# Substitutions in an antibody Fv against a polyhydroxyalkanoic acid system family protein

The target is a polyhydroxyalkanoic acid system family protein from Candidatus Accumulibacter.

Target sequence: MSEIIIRRRHDKSLAEARTAAEHMAGELQEEFGLDYAWDGNRMRFKRPGVTGELTLDEKEVSLSIRLGLLLFAVKPAIERAAHRYFDENFPV

Starting Fv, with VH and VL each numbered sequentially: VH: EVQLLESGGGLEQPGGSLRLSCVVSGFTFSELDLNWVRQAPGKGLEWVAIINDDDTFIYHADSVKGRFTISRDDSKNTLFLQMNNLRAEDTAVYYCTTAPYEGDPSFIDFWGQGTLVTVSS VL: DIVMTQSPLSLPVSPGEPASISCRSTQSLVFHDILLLDWYLQKPGQSPQLLIYLASNRASGVPDRFSGSGSGTYFTLKISRVEAEDFGVYYCVQSYNYNYTFGQGTKLEIK

All structures and binding changes here are computed predictions, not laboratory measurements.

## VH Asp54→Glu, VH Tyr59→His and VL Asn97→Leu

Against the starting design, the first reference, these substitutions have a strongly negative predicted effect. In the reference's CDR-H2, Asp54 forms a salt bridge with target Arg44 and Tyr59 hydrogen-bonds to target Asp35, while VL Asn97 only grazes target Pro48. The variant cannot be placed reliably. A longer acid and a shorter ring may misalign both polar contacts, but their effects cannot be separated.

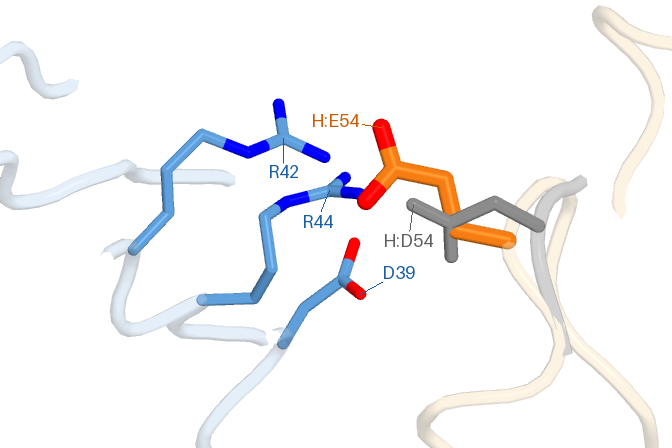
VH Asp54→Glu overlaid on the reference pose near target Asp39, Arg42 and Arg44, with the old side chain gray, the new one orange and target residues blue. Dashes in these pictures mark polar contacts in a single prediction; a bond that most other predictions lack is treated as absent in the text.

## VL Tyr53→Asp

The predicted effect of this framework substitution is strongly negative. Tyr53 rests against target Leu70, and with aspartate no dependable binding mode emerges. A short, charged side chain is probably a poor cover for the nonpolar leucine.

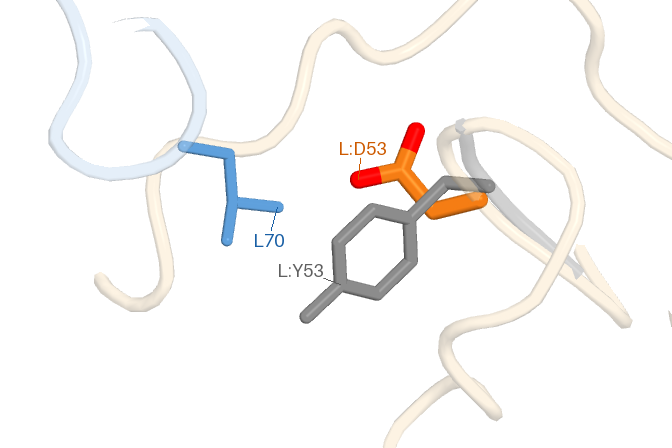
VL Tyr53→Asp overlaid on the reference pose beside target Leu70.

## VH Tyr59→Ser, VH Asp104→Gln and VL Tyr98→Thr

Together these have a large negative predicted effect. In the reference, VL Tyr98 in CDR-L3 lies along target Lys46, Arg47 and Pro48, VH Tyr59 bonds to target Asp35, and VH Asp104 brushes target Gly49 and Gly68. The variant's placement is uncertain. Serine and threonine keep a hydroxyl but may lack the reach and surface of the tyrosines.

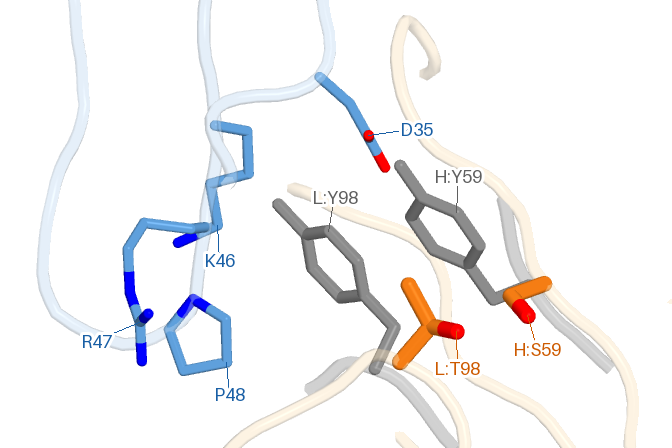
VL Tyr98→Thr and VH Tyr59→Ser on the reference pose, with target Asp35, Lys46, Arg47 and Pro48.

## VH Phe57→Val

This substitution is about neutral in prediction and is not kept. Phe57 in CDR-H2 spans target strand residues Asp35 to Ala37 and Arg44 to Lys46, whereas valine just reaches target Thr51. The salt bridges to target Lys46 from VH Asp33 and to target Arg44 from VH Asp54 disappear, as does the VH Tyr59 hydrogen bond. Asp54 pairs with target Arg66 instead, so a rearranged interface may compensate for the missing ring.

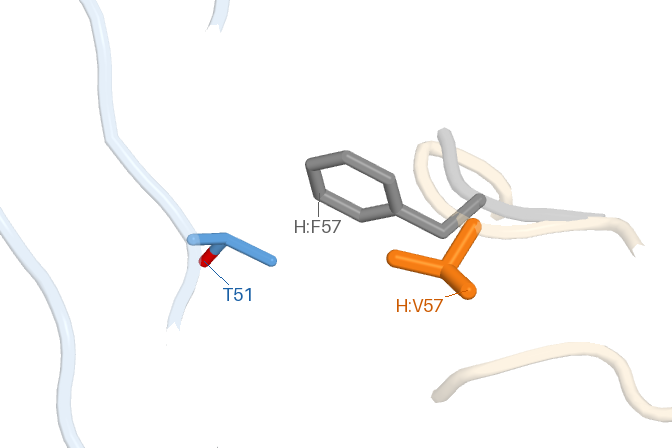
VH Phe57→Val near target Thr51, with the old binder overlaid on the new pose.

## VH Phe57→Ile and VL Leu54→Val

The pair's predicted effect is negative. It removes the ring lying across the target strands and shortens the CDR-L2 leucine that touches target Leu70. Both patches may fit less closely, but without a reliable complex neither can be singled out.

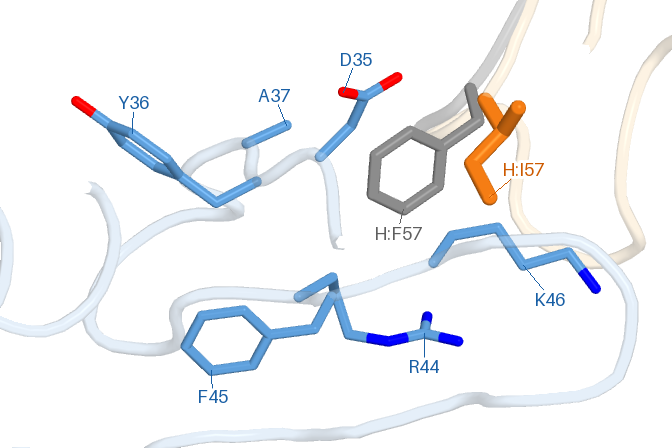
VH Phe57→Ile on the reference pose, with target Asp35 to Ala37 and Arg44 to Lys46.

## VL Leu36→Gly

Glycine here has a strongly negative predicted effect. Leu36 in CDR-L1 only skims target Arg47 and Leu71, and the variant has no settled pose, so contacts do not explain the size of the loss. Removing the side chain may loosen the loop.

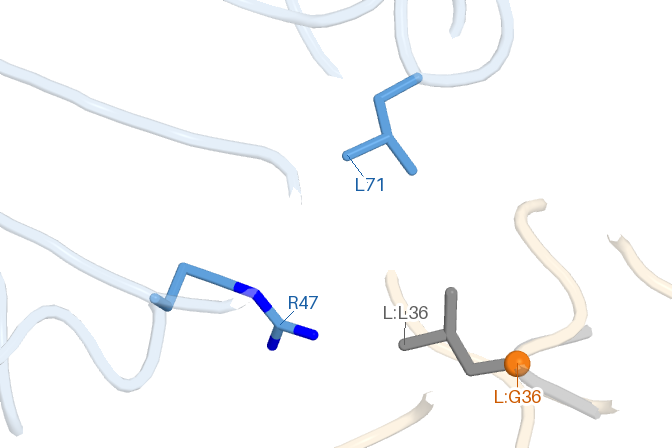
VL Leu36→Gly on the reference pose, with target Arg47 and Leu71.

## VL Phe31→Asp, Tyr96→Ala and Tyr98→Glu

For this variant the predicted effect is strongly negative. In the reference, VL Phe31 meets target Phe32, Arg47 and Val74, VL Tyr96 bonds through its backbone to target Arg47, and VL Tyr98 covers target Lys46 to Pro48. No trustworthy complex forms. Acids near the target's basic residues apparently cannot make up for three lost rings.

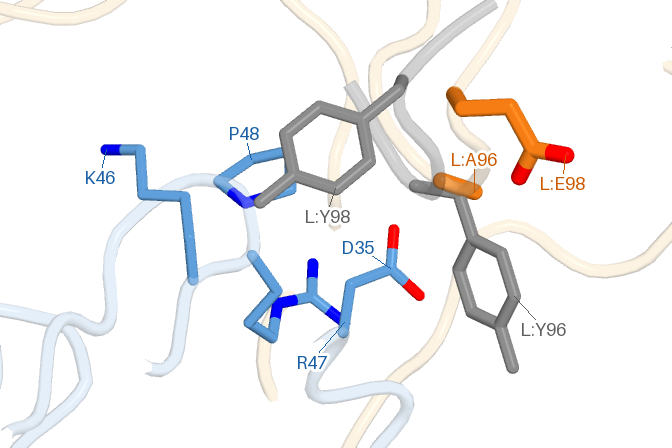
VL Tyr98→Glu and Tyr96→Ala on the reference pose, with target Asp35, Lys46, Arg47 and Pro48.

## VH Thr56→Ile

The predicted effect is positive, and this variant becomes the reference. Threonine in CDR-H2 touches target Arg44; isoleucine keeps that contact and also reaches target Asp39. It is branched like threonine but offers more nonpolar surface, which plausibly improves the fit. Elsewhere, VL His32 gains a hydrogen bond to the backbone of target Glu31.

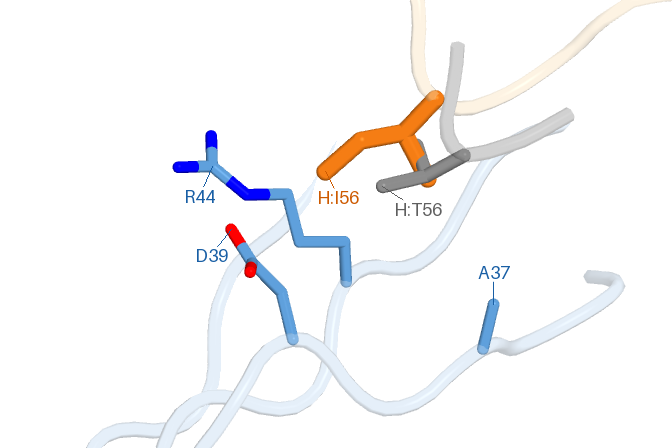
VH Thr56→Ile with target Ala37, Asp39 and Arg44.

## VH Asp104→Phe and VL Phe31→Asn

A strongly negative predicted effect follows from this pair. Asp104 in CDR-H3 makes only glancing contact with target Leu69, while VL Phe31 sits against target Phe32, Arg47 and Val74. The new contacts are uncertain. A small amide may leave that patch uncovered, or the added ring may disturb CDR-H3.

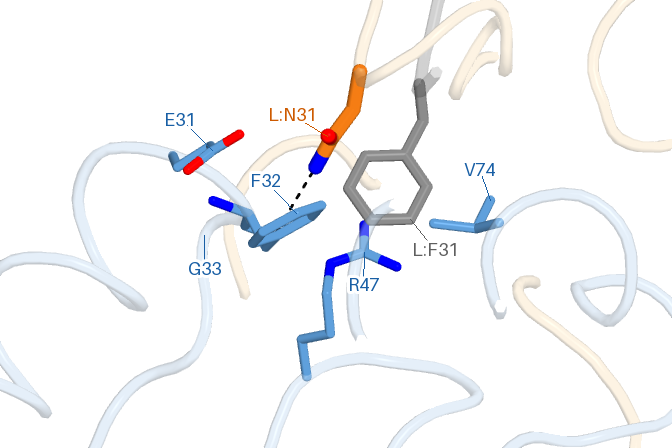
VL Phe31→Asn with target Glu31, Phe32, Gly33, Arg47 and Val74.

## VH Phe57→Asp and VL Tyr98→Phe

In combination, the predicted effect is large and negative. Aspartate replaces the ring spanning the target strands, and its charge could repel target Asp35. VL Tyr98 loses only its hydroxyl beside target Lys46 to Pro48, but that may contribute too, and the variant gives no clear pose to judge from.

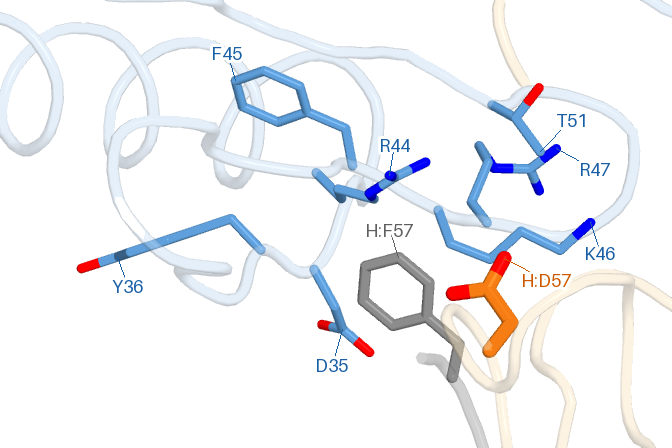
VH Phe57→Asp on the reference pose, with target residues including Asp35, Tyr36, Arg44 and Lys46.

## VL Ile34→Val

The predicted effect is essentially neutral, leaving the reference unchanged. Isoleucine in CDR-L1 contacts target Leu71, Ala73 and Val74, of which valine keeps only Val74. VH Tyr101 also loses contact with target Leu70. This nonpolar patch seems to tolerate a slightly smaller side chain.

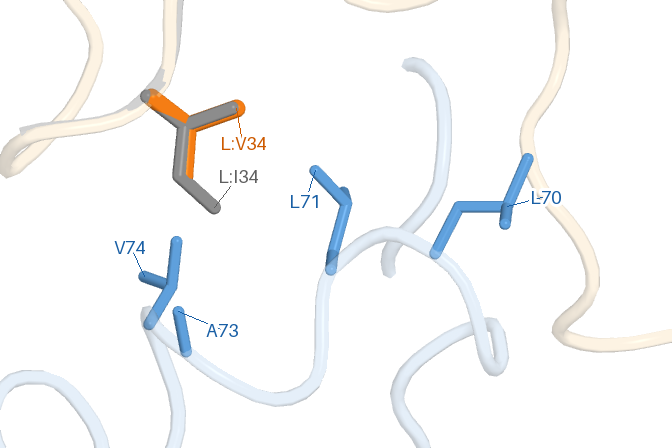
VL Ile34→Val with target Leu70, Leu71, Ala73 and Val74.

## VL Phe31→Gln

Glutamine has a negative predicted effect. The original ring lies against target Phe32, Arg47 and Val74. Glutamine still touches target Phe32 and hydrogen-bonds to its backbone and to target Arg47, but leaves Val74. Elsewhere, VH Glu102 loses its salt bridge with target Lys46, and VL Ile34 its contact with target Ala73. The new bonds seem not to repay the lost nonpolar packing.

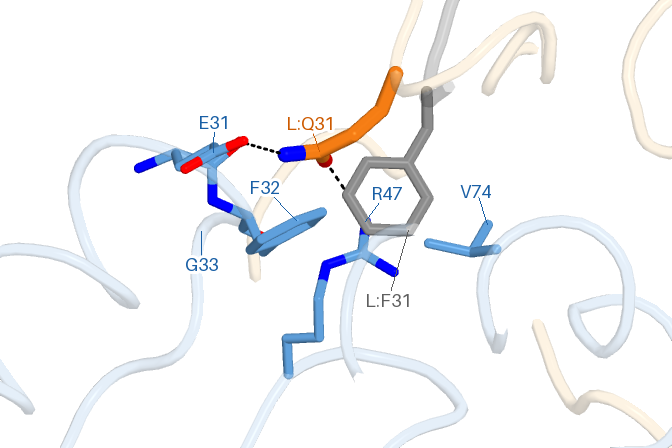
VL Phe31→Gln with target Glu31, Phe32, Gly33, Arg47 and Val74.

## VL His32→Phe, Ile34→Val and Asn97→Lys

These substitutions have a positive predicted effect, and all three enter the reference. VL Phe32 gives up histidine's bond to the target Glu31 backbone, keeps target Phe32 and Val74, and extends to the target helix at Ala77, Ile78 and Ala81. VL Val34 touches target Leu71 and Val74 but not Ala73, and VL Lys97, like asparagine, grazes target Pro48.

Contacts also shift in VH: Tyr59 gains packing against target Asp35, Ile56 leaves target Asp39, and Glu102 loses its salt bridge. Wider coverage of the hydrophobic helix is a plausible explanation, but only the valine has been tested alone, with a neutral result, so the gain belongs to the set.

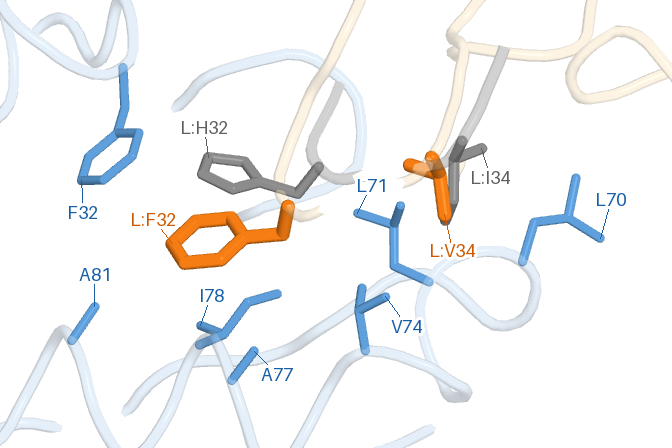
VL His32→Phe and Ile34→Val with target Phe32, Leu70, Leu71, Val74, Ala77, Ile78 and Ala81.

## VH Asp54→Tyr and VL Tyr96→Leu

Here the predicted effect is negative. VH Tyr54 touches target Arg44 and Thr51 but cannot form aspartate's salt bridge. VL Leu96 retains the backbone hydrogen bond to target Arg47. VH Asp104 loses contacts with target Gly68 and Leu70, and VL Val34 with target Val74. The missing charge pair may matter, as may the missing VL ring.

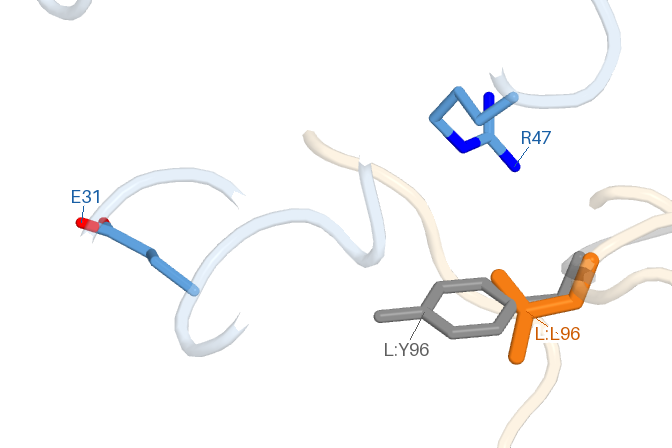
VL Tyr96→Leu with target Glu31 and Arg47.

## VL Asp33→Gly and Leu36→Gln

With a positive predicted effect, this CDR-L1 pair is carried forward. Gln36 hydrogen-bonds to target Arg47, which leucine only skims, while neither residue at VL position 33 makes steady target contact. VL Tyr96 gains a bond to the target Glu31 backbone and contact with target Phe32. An amide suits arginine, and glycine may let the loop adjust, though their shares are unknown.

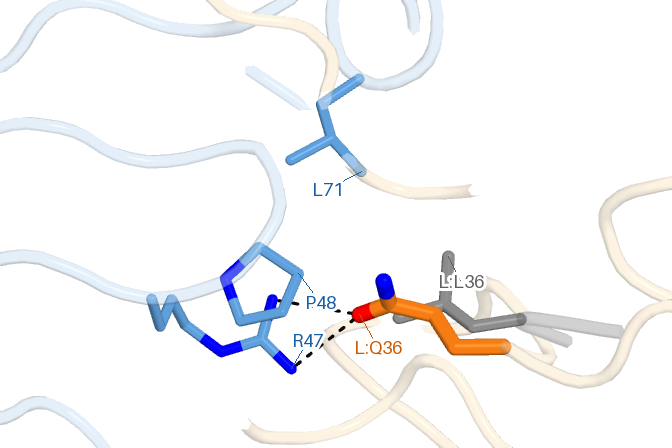
VL Leu36→Gln with target Arg47, Pro48 and Leu71.

## VH Glu102→Asp, VL Phe32→Tyr and VL Gln36→Leu

This variant's predicted effect is strongly negative. VH Asp102 forms a salt bridge with target Lys46, where glutamate only brushes target Met1 and Arg66. However, VL Tyr32 no longer reaches target Ile78 and Ala81, VL Leu36 cannot bond to target Arg47, and VL Tyr96 loses its bond to target Glu31. These losses together probably outweigh the new charge pair.

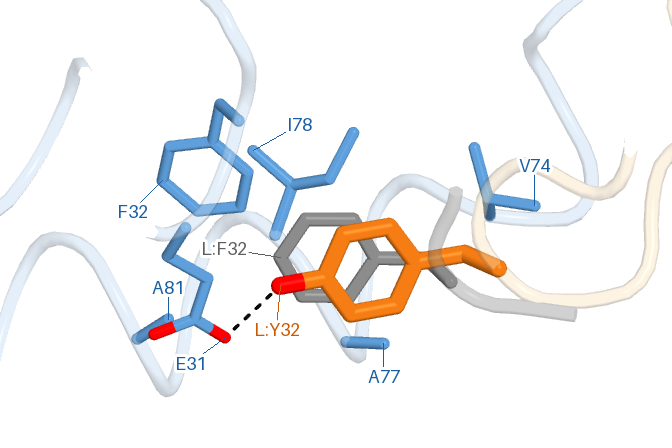
VL Phe32→Tyr with target Glu31, Phe32, Val74, Ala77, Ile78 and Ala81.

## VL Phe31→Asp

On its own, this substitution has a large negative predicted effect. In the reference, the ring nestles among target Phe32, Arg47, Val50, Leu71 and Ile78. With aspartate the Fv finds no reliable position. Burying a charge in this mostly hydrophobic site is probably costly, even beside an arginine.

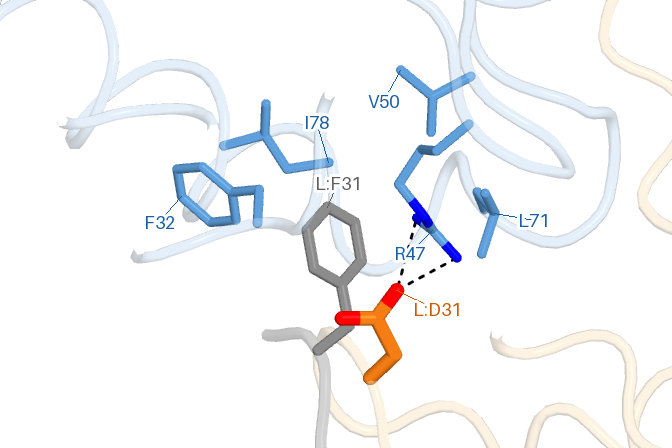
VL Phe31→Asp with target Phe32, Arg47, Val50, Leu71 and Ile78.

## The final design and what the target favors

The best design combines VH Thr56→Ile with VL His32→Phe, Asp33→Gly, Ile34→Val, Leu36→Gln and Asn97→Lys. Its predicted binding is far better than that of the starting Fv, and its interface is modelled with confidence.

Final sequence: VH: EVQLLESGGGLEQPGGSLRLSCVVSGFTFSELDLNWVRQAPGKGLEWVAIINDDDIFIYHADSVKGRFTISRDDSKNTLFLQMNNLRAEDTAVYYCTTAPYEGDPSFIDFWGQGTLVTVSS VL: DIVMTQSPLSLPVSPGEPASISCRSTQSLVFFGVLQLDWYLQKPGQSPQLLIYLASNRASGVPDRFSGSGSGTYFTLKISRVEAEDFGVYYCVQSYKYNYTFGQGTKLEIK

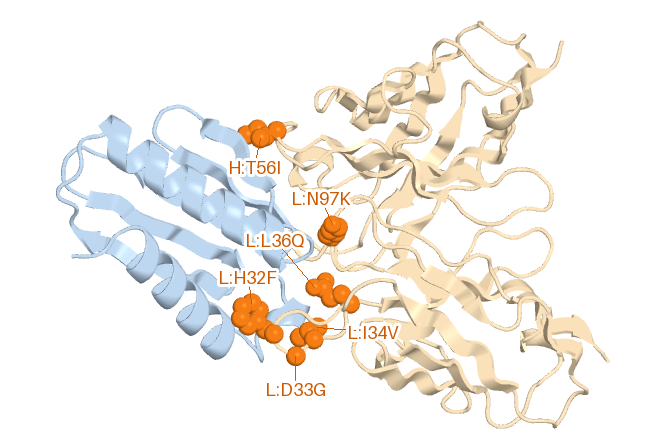
The final complex, with the target pale blue, the binder pale orange and side chains that differ from the start as orange spheres.

The predictions favor a hydrophobic CDR-L1, with phenylalanine at VL 31 and 32 against target Phe32 and the stretch from Leu71 to Ala81, and valine or isoleucine at VL 34. They also favor VL Tyr53 and Leu54 over target Leu70. Around target Arg47, the preferred arrangement has a hydrogen-bonding glutamine at VL 36, tested only alongside VL Gly33, and tyrosines at VL 96 and 98.

On the target strands, the predictions favor acids at VH 33 and 54 for target Lys46 and Arg44, isoleucine at VH 56, and tyrosine at VH 59 for target Asp35. Phenylalanine suits VH 57, where valine matches it only with rearranged contacts.

They argue against polar or charged residues at VL 31, aspartate at VL 53 and glycine at VL 36, and generally against giving up aromatic packing for an extra hydrogen bond or salt bridge.